# Mutations in a nanobody directed at a Chloroflexota ester cyclase

The target was an ester cyclase from a Chloroflexota bacterium.

Target sequence: MSDLTSRNKALMRRVYEELWNQARASQAVEIFDRPQGVERFVSQFLSSFPDLQHTIEEMIAEDDRVAVRFSARGTHTGQWLHFAPTGLSIQYTGVTLARFARDKIIAHETWWDKAGLMEQIMGGKQ

Starting nanobody, numbered sequentially along the chain: QVQLVESGGGLVQAGGSLRLSCAVSGRSLLDFTMGWFRQAPGKEREFVAGINWDGSRTYVADSAKGRFTISRDNAKNSVYLQMDSLKPEDTALYYCAARASYDFFRSTSESQYDYWGQGTQVTVSS

The two are predicted to dock like this:
Amino acid sequence: MSDLTSRNKALMRRVYEELWNQARASQAVEIFDRPQGVERFVSQFLSSFPDLQHTIEEMIAEDDRVAVRFSARGTHTGQWLHFAPTGLSIQYTGVTLARFARDKIIAHETWWDKAGLMEQIMGGKQ
Amino acid sequence: QVQLVESGGGLVQAGGSLRLSCAVSGRSLLDFTMGWFRQAPGKEREFVAGINWDGSRTYVADSAKGRFTISRDNAKNSVYLQMDSLKPEDTALYYCAARASYDFFRSTSESQYDYWGQGTQVTVSS
Repeated sequence: MSDLTSRNKALMRRVYEELWNQARASQAVEIFDRPQGVERFVSQFLSSFPDLQHTIEEMIAEDDRVAVRFSARGTHTGQWLHFAPTGLSIQYTGVTLARFARDKIIAHETWWDKAGLMEQIMGGKQ
Repeated sequence: QVQLVESGGGLVQAGGSLRLSCAVSGRSLLDFTMGWFRQAPGKEREFVAGINWDGSRTYVADSAKGRFTISRDNAKNSVYLQMDSLKPEDTALYYCAARASYDFFRSTSESQYDYWGQGTQVTVSS
């Protein structure tokens, strides 16, 4: 294992532990080369699910890339998309693939179960 | 309430140009990756072009590559599709779509988009 992959995994862990789990969206400036979009999105998503917590289920790294399989849990207490708050407990899973350079995330993509989250909100207790 | 309103469609001869506009209201354009889709009669709706939240990345479908350009004007909260060298096969109803996202992930699947306009007709005569 190279020191590079270890440093990249540590940065990726900070995304979940700091930005998401501690609601420190402003820390994006230390981790991302273009942090403003990430900061804005994390802040807005947490306004919908302020108690959201991510769990890193699996993390692998090779060369300049890191992949994370994660799960998340929270409560729907703010407006999300066209959905008014429901008070429902929610959960979803996803995968993020990130590419690193100069000790920053320079590109990332996330695939997550948004449809499943919508189904929970729409049909959970109806 | 997020609303998307397309304009700028019409009848044009092959080889001509049109510029479509999409005005977004209810939320800042900075919250969204924006896309253009089109649907010809009897066909499935298909991706045409997309632009990320800060405009740093654009994506154009192979069928429109080199001919269509997507752009955004954050001050006017609007997205544009410049269509040059139009062909009869470009005839379709063109839709603007918005996707809330924190990554730079390109999405060509309509299921990834949260808000849709009513569409504007483009007709290209031979």

All structures and binding effects below were computed, and confirming them would take experiments.

## 1. Y102K

As far as binding the target went, Y102K was predicted to be strongly detrimental. In the starting design, which remained the template, Y102 of the binder's CDR3 lay against target F41 and H108. With lysine there, no reliable complex emerged, probably because this largely nonpolar site offered little to offset burying a charge.

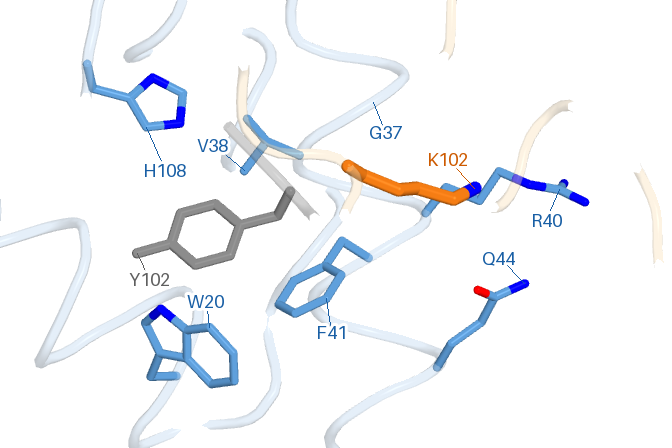
Y102K is overlaid on the earlier pose near target F41 and H108, with the old side chain gray, the new one orange and target residues blue. Dashes in these pictures mark polar contacts in a single prediction; the text follows the consensus of the predictions, so the two can differ.

## 2. F105L

Applied to the template, F105L favored predicted binding. Both side chains at this CDR3 position rested against target E109 and W111, so an aromatic ring was not needed for those contacts. Leucine may have fitted more comfortably, although the unchanged partners did not explain the gain. The candidate became the template.

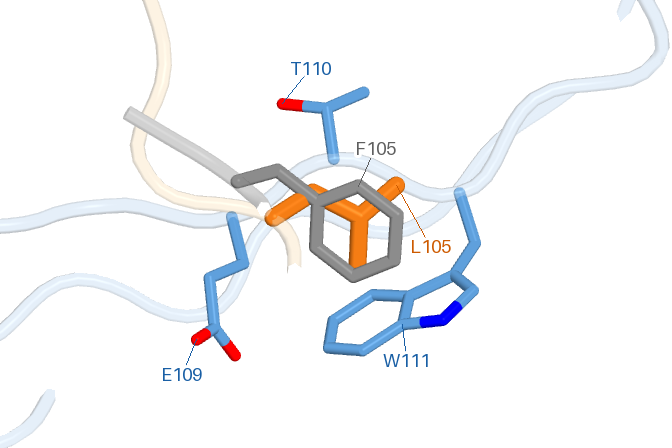
F105L is shown beside target E109, T110 and W111.

## 3. R57F/D114T

For R57F/D114T, the computed effect on binding was highly unfavorable. R57 in CDR2 had formed a salt bridge with target E109, while D114 in CDR3 had paired with target K114 and touched L81. The candidate could not be placed with confidence and was dropped. Losing the charge pairs was a plausible cause, but neither mutation could be blamed individually.

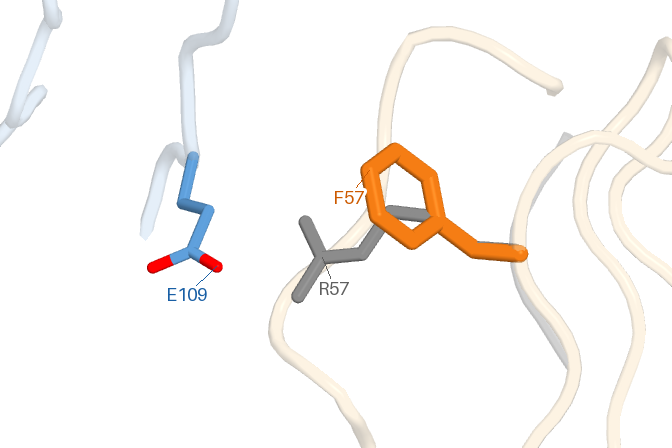
R57F is overlaid on the earlier pose beside target E109.

## 4. R27L

As for R27L, the binder was predicted to end up binding far worse. R27 in CDR1 had hydrogen-bonded to target Q44, which a leucine side chain cannot do. That loss may explain why the candidate had no dependable binding mode. Arginine was retained.

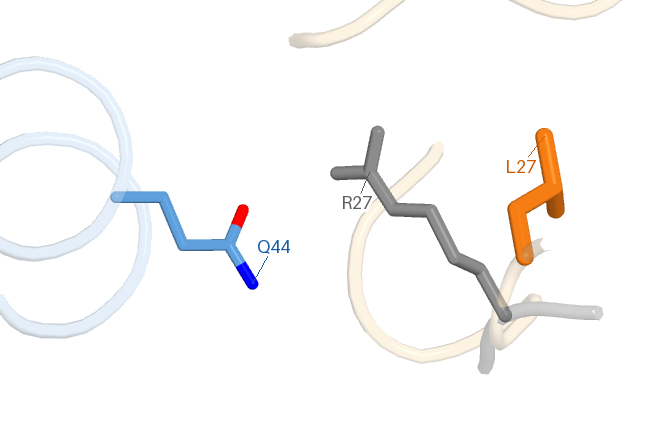
R27L is shown with target Q44.

## 5. D103I

For modelled binding, D103I was severely detrimental. D103 in CDR3 had sat against target H108 and E109 and hydrogen-bonded to the backbone of T110. Isoleucine gave no convincing complex, perhaps because it left that backbone without a polar partner. The template kept aspartate.

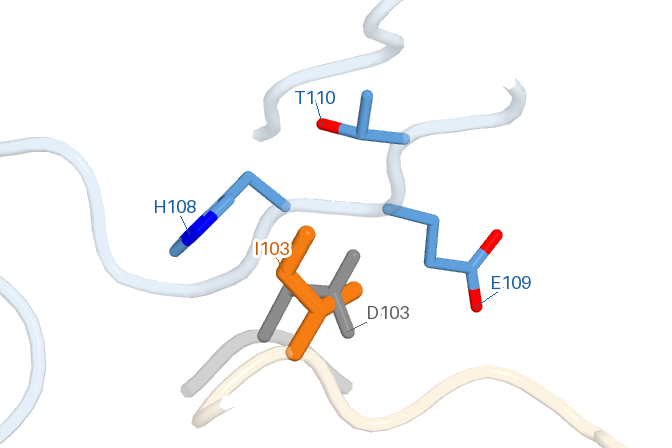
D103I is overlaid on the earlier pose beside target H108, E109 and T110.

## 6. S101Y

Introduced into the template, S101Y strongly disfavored predicted binding. S101 in CDR3 had only grazed target F41, and with tyrosine the binder's placement became uncertain. The ring may have been too bulky for the available space. Serine stayed.

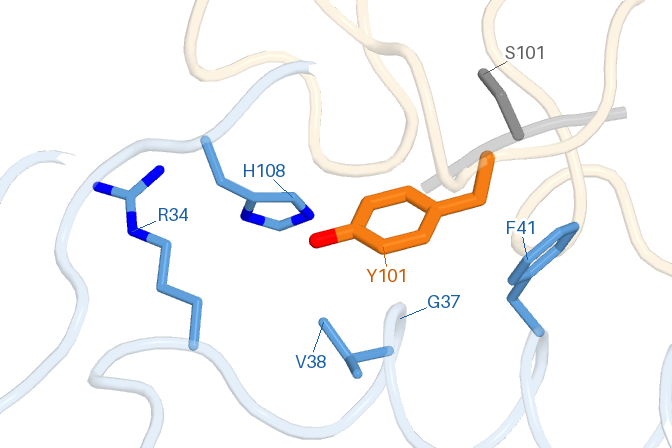
S101Y is shown among target R34, G37, V38, F41 and H108.

## 7. S28M

The calculated effect of S28M on binding was very unfavorable. S28 in CDR1 had made no persistent contact with the target, yet methionine left no trustworthy pose. The contacts did not explain this result, though a change in loop shape was possible. The mutation was discarded.

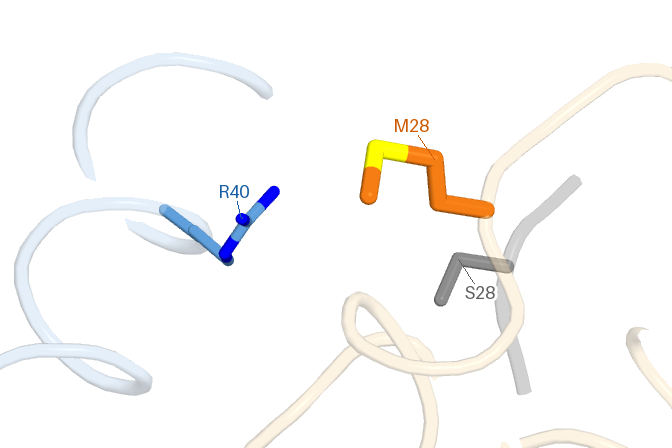
S28M is shown with target R40.

## 8. A100V/Y102F

With A100V/Y102F, the binder was expected to bind better. In CDR3, A100 had only brushed target F41, whereas V100 settled against it. F102 kept the tyrosine's contacts with target G37, V38, F41 and H108 and added a backbone hydrogen bond to H108. Both mutations increased hydrophobicity, which plausibly suited this patch, but their contributions could not be separated. The pair joined F105L in the template.

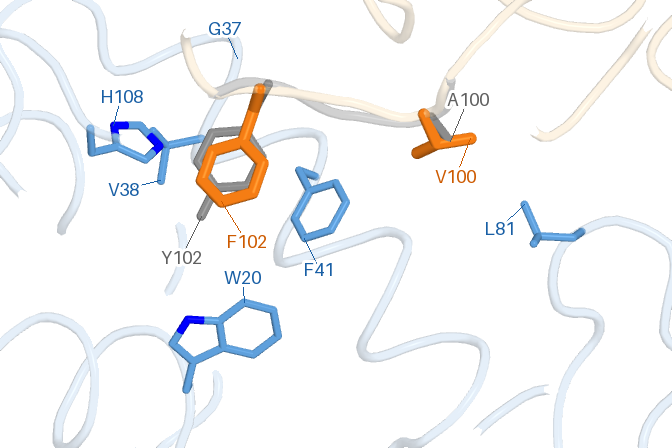
A100V/Y102F is shown with target W20, G37, V38, F41, L81 and H108.

## 9. D114Q

In terms of predicted binding, D114Q was highly detrimental. Binder D114 had contacted target L81 and formed a salt bridge with target K114, and the longer, neutral glutamine yielded no well-defined complex. Together with the earlier candidate containing D114T, this suggested that the negative charge mattered. The template was unchanged.

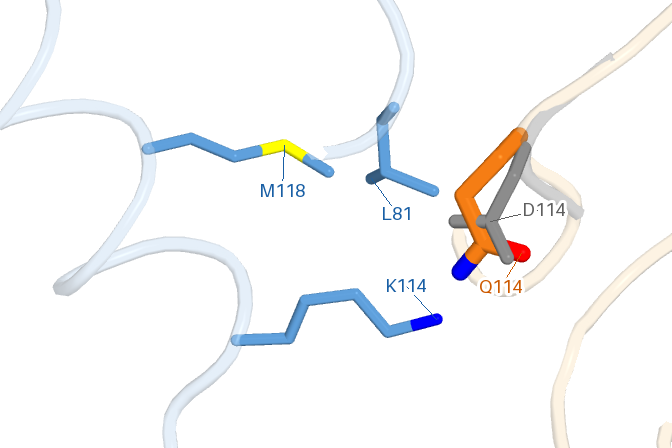
D114Q is overlaid on the earlier pose near target L81, K114 and M118.

## 10. F102L

Applied to the template, F102L disfavored modelled binding. Leucine still met target G37, V38 and F41 but lost both the packing and the backbone hydrogen bond with H108. Elsewhere, a backbone hydrogen bond between binder Q112 and target K114 disappeared. These losses apparently went uncompensated, and the candidate was set aside.

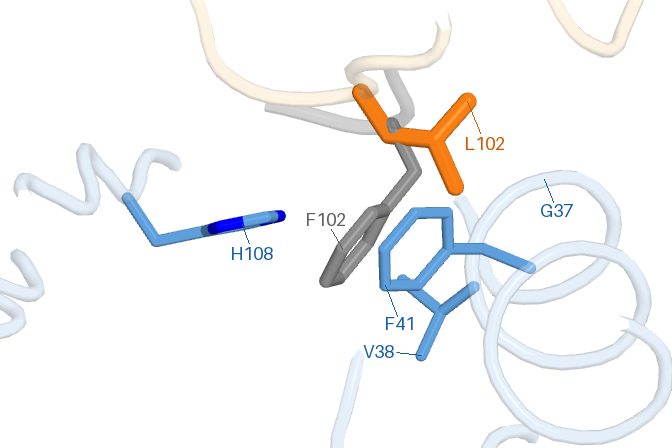
F102L is shown with target G37, V38, F41 and H108.

## 11. F102V

The predicted effect of F102V on binding was favorable. Like leucine, valine kept target G37, V38 and F41 and gave up H108, so losing H108 could not alone explain the leucine result. Here, binder V100 also gained a contact with target L81. The compact, beta-branched side chain may have let the loop seat more closely. V102 was carried forward.

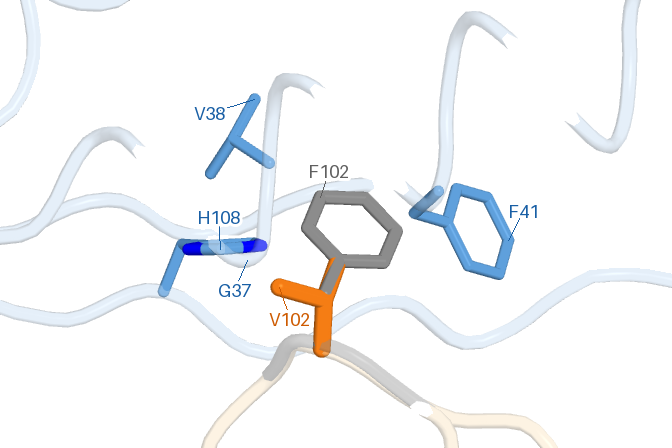
F102V is shown with target G37, V38, F41 and H108.

## 12. S56R

As for S56R, the binder was predicted to bind about as well as before. S56 in CDR2 had hydrogen-bonded to target R34. Arginine formed a salt bridge with target D33 but lay against the similarly charged R34, and binder D54 lost its packing against R34. Gains and losses probably cancelled, and the template kept serine.

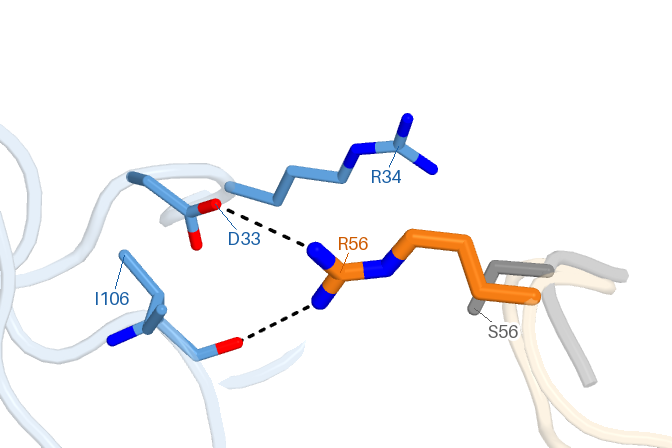
S56R is shown near target D33, R34 and I106.

## 13. N52D

As far as computed binding went, N52D was neutral. Neither residue at this CDR2 position touched the target consistently. The hydrogen bond from binder S56 to target R34 was lost without evident cost, suggesting that it contributed little. The mutation was not adopted.

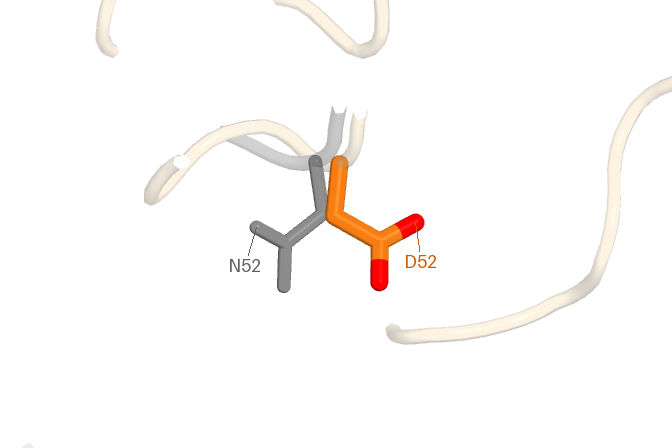
N52D is shown with no target residue close enough to be drawn.

## 14. R99L

Placed in the template, R99L was predicted to be binding-neutral. R99 in CDR3 had held its positive charge near target K114, which leucine contacted only faintly. Removing the apparent repulsion brought no benefit, so it may have been weak or offset by another effect. Arginine remained.

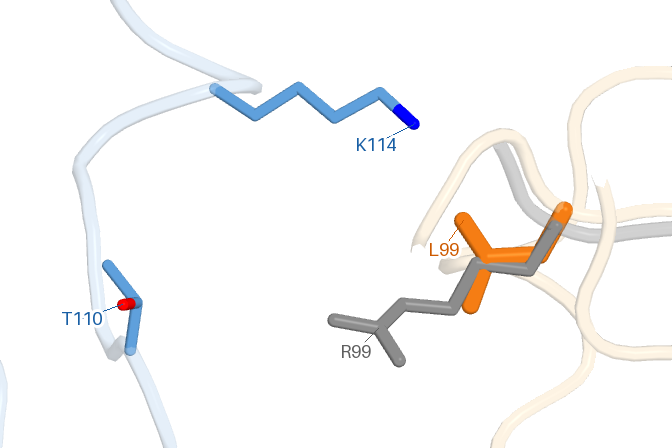
R99L is shown with target T110 and K114.

## 15. V102Y/L105Y

The modelled effect of V102Y/L105Y on binding was unfavorable. Y102 reached target H108 as well as G37, V38 and F41, and binder W53 gained a contact with target Q36. Y105, however, no longer engaged target E109 or W111. That loss may have outweighed the gains, although neither mutation was tested alone in this template. The candidate was not kept.

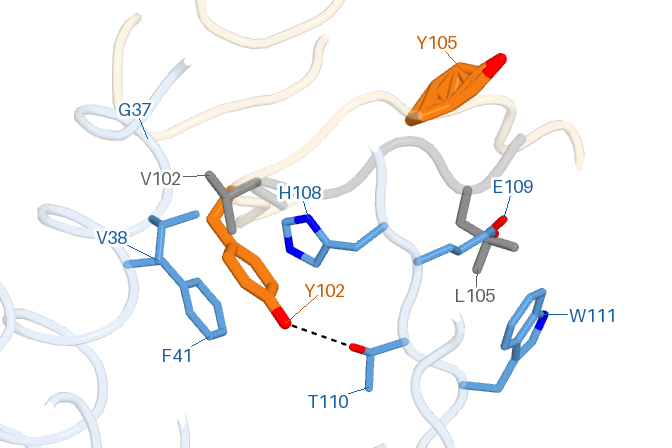
V102Y/L105Y is shown with target G37, V38, F41 and H108 through W111.

## Final design and target preferences

The best design carried A100V/Y102V/F105L. It had a confidently modelled interface and was predicted to bind far better than the starting nanobody.

Final sequence: QVQLVESGGGLVQAGGSLRLSCAVSGRSLLDFTMGWFRQAPGKEREFVAGINWDGSRTYVADSAKGRFTISRDNAKNSVYLQMDSLKPEDTALYYCAARVSVDFLRSTSESQYDYWGQGTQVTVSS

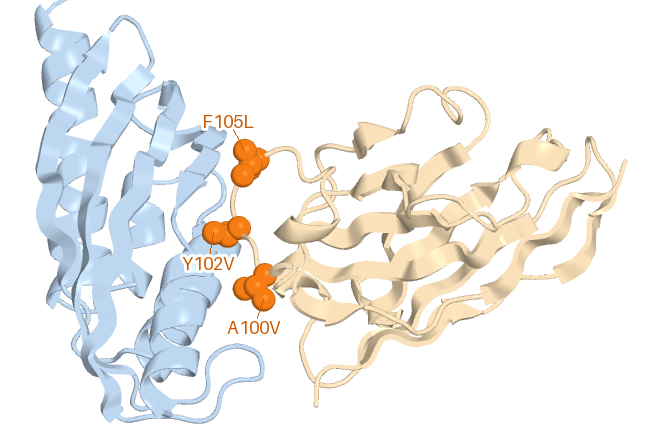
The final complex is shown with the target pale blue, the binder pale orange and side chains differing from the start as orange spheres.

The predictions favored an interface carried by modestly sized aliphatic side chains in CDR3: V100 against target F41 and L81, V102 against target G37, V38 and F41, and L105 against target E109 and W111. Shape appeared to matter more than bulk at binder position 102, where valine surpassed phenylalanine and leucine fell short of it.

Around this core, they favored keeping polar partners: binder D103 for the backbone of target T110, binder D114 for target K114, and binder R27 for target Q44. The case for R57 rested only on a double mutation. Binder D31, W53, D54, F104 and Y115 also contacted the target but were never varied, while the mutations tried at 52, 56 and 99 made little difference. The predictions argued against lysine at 102, tyrosine at 101, methionine at 28, paired tyrosines at 102 and 105, and uncharged replacements at 27, 103 or 114.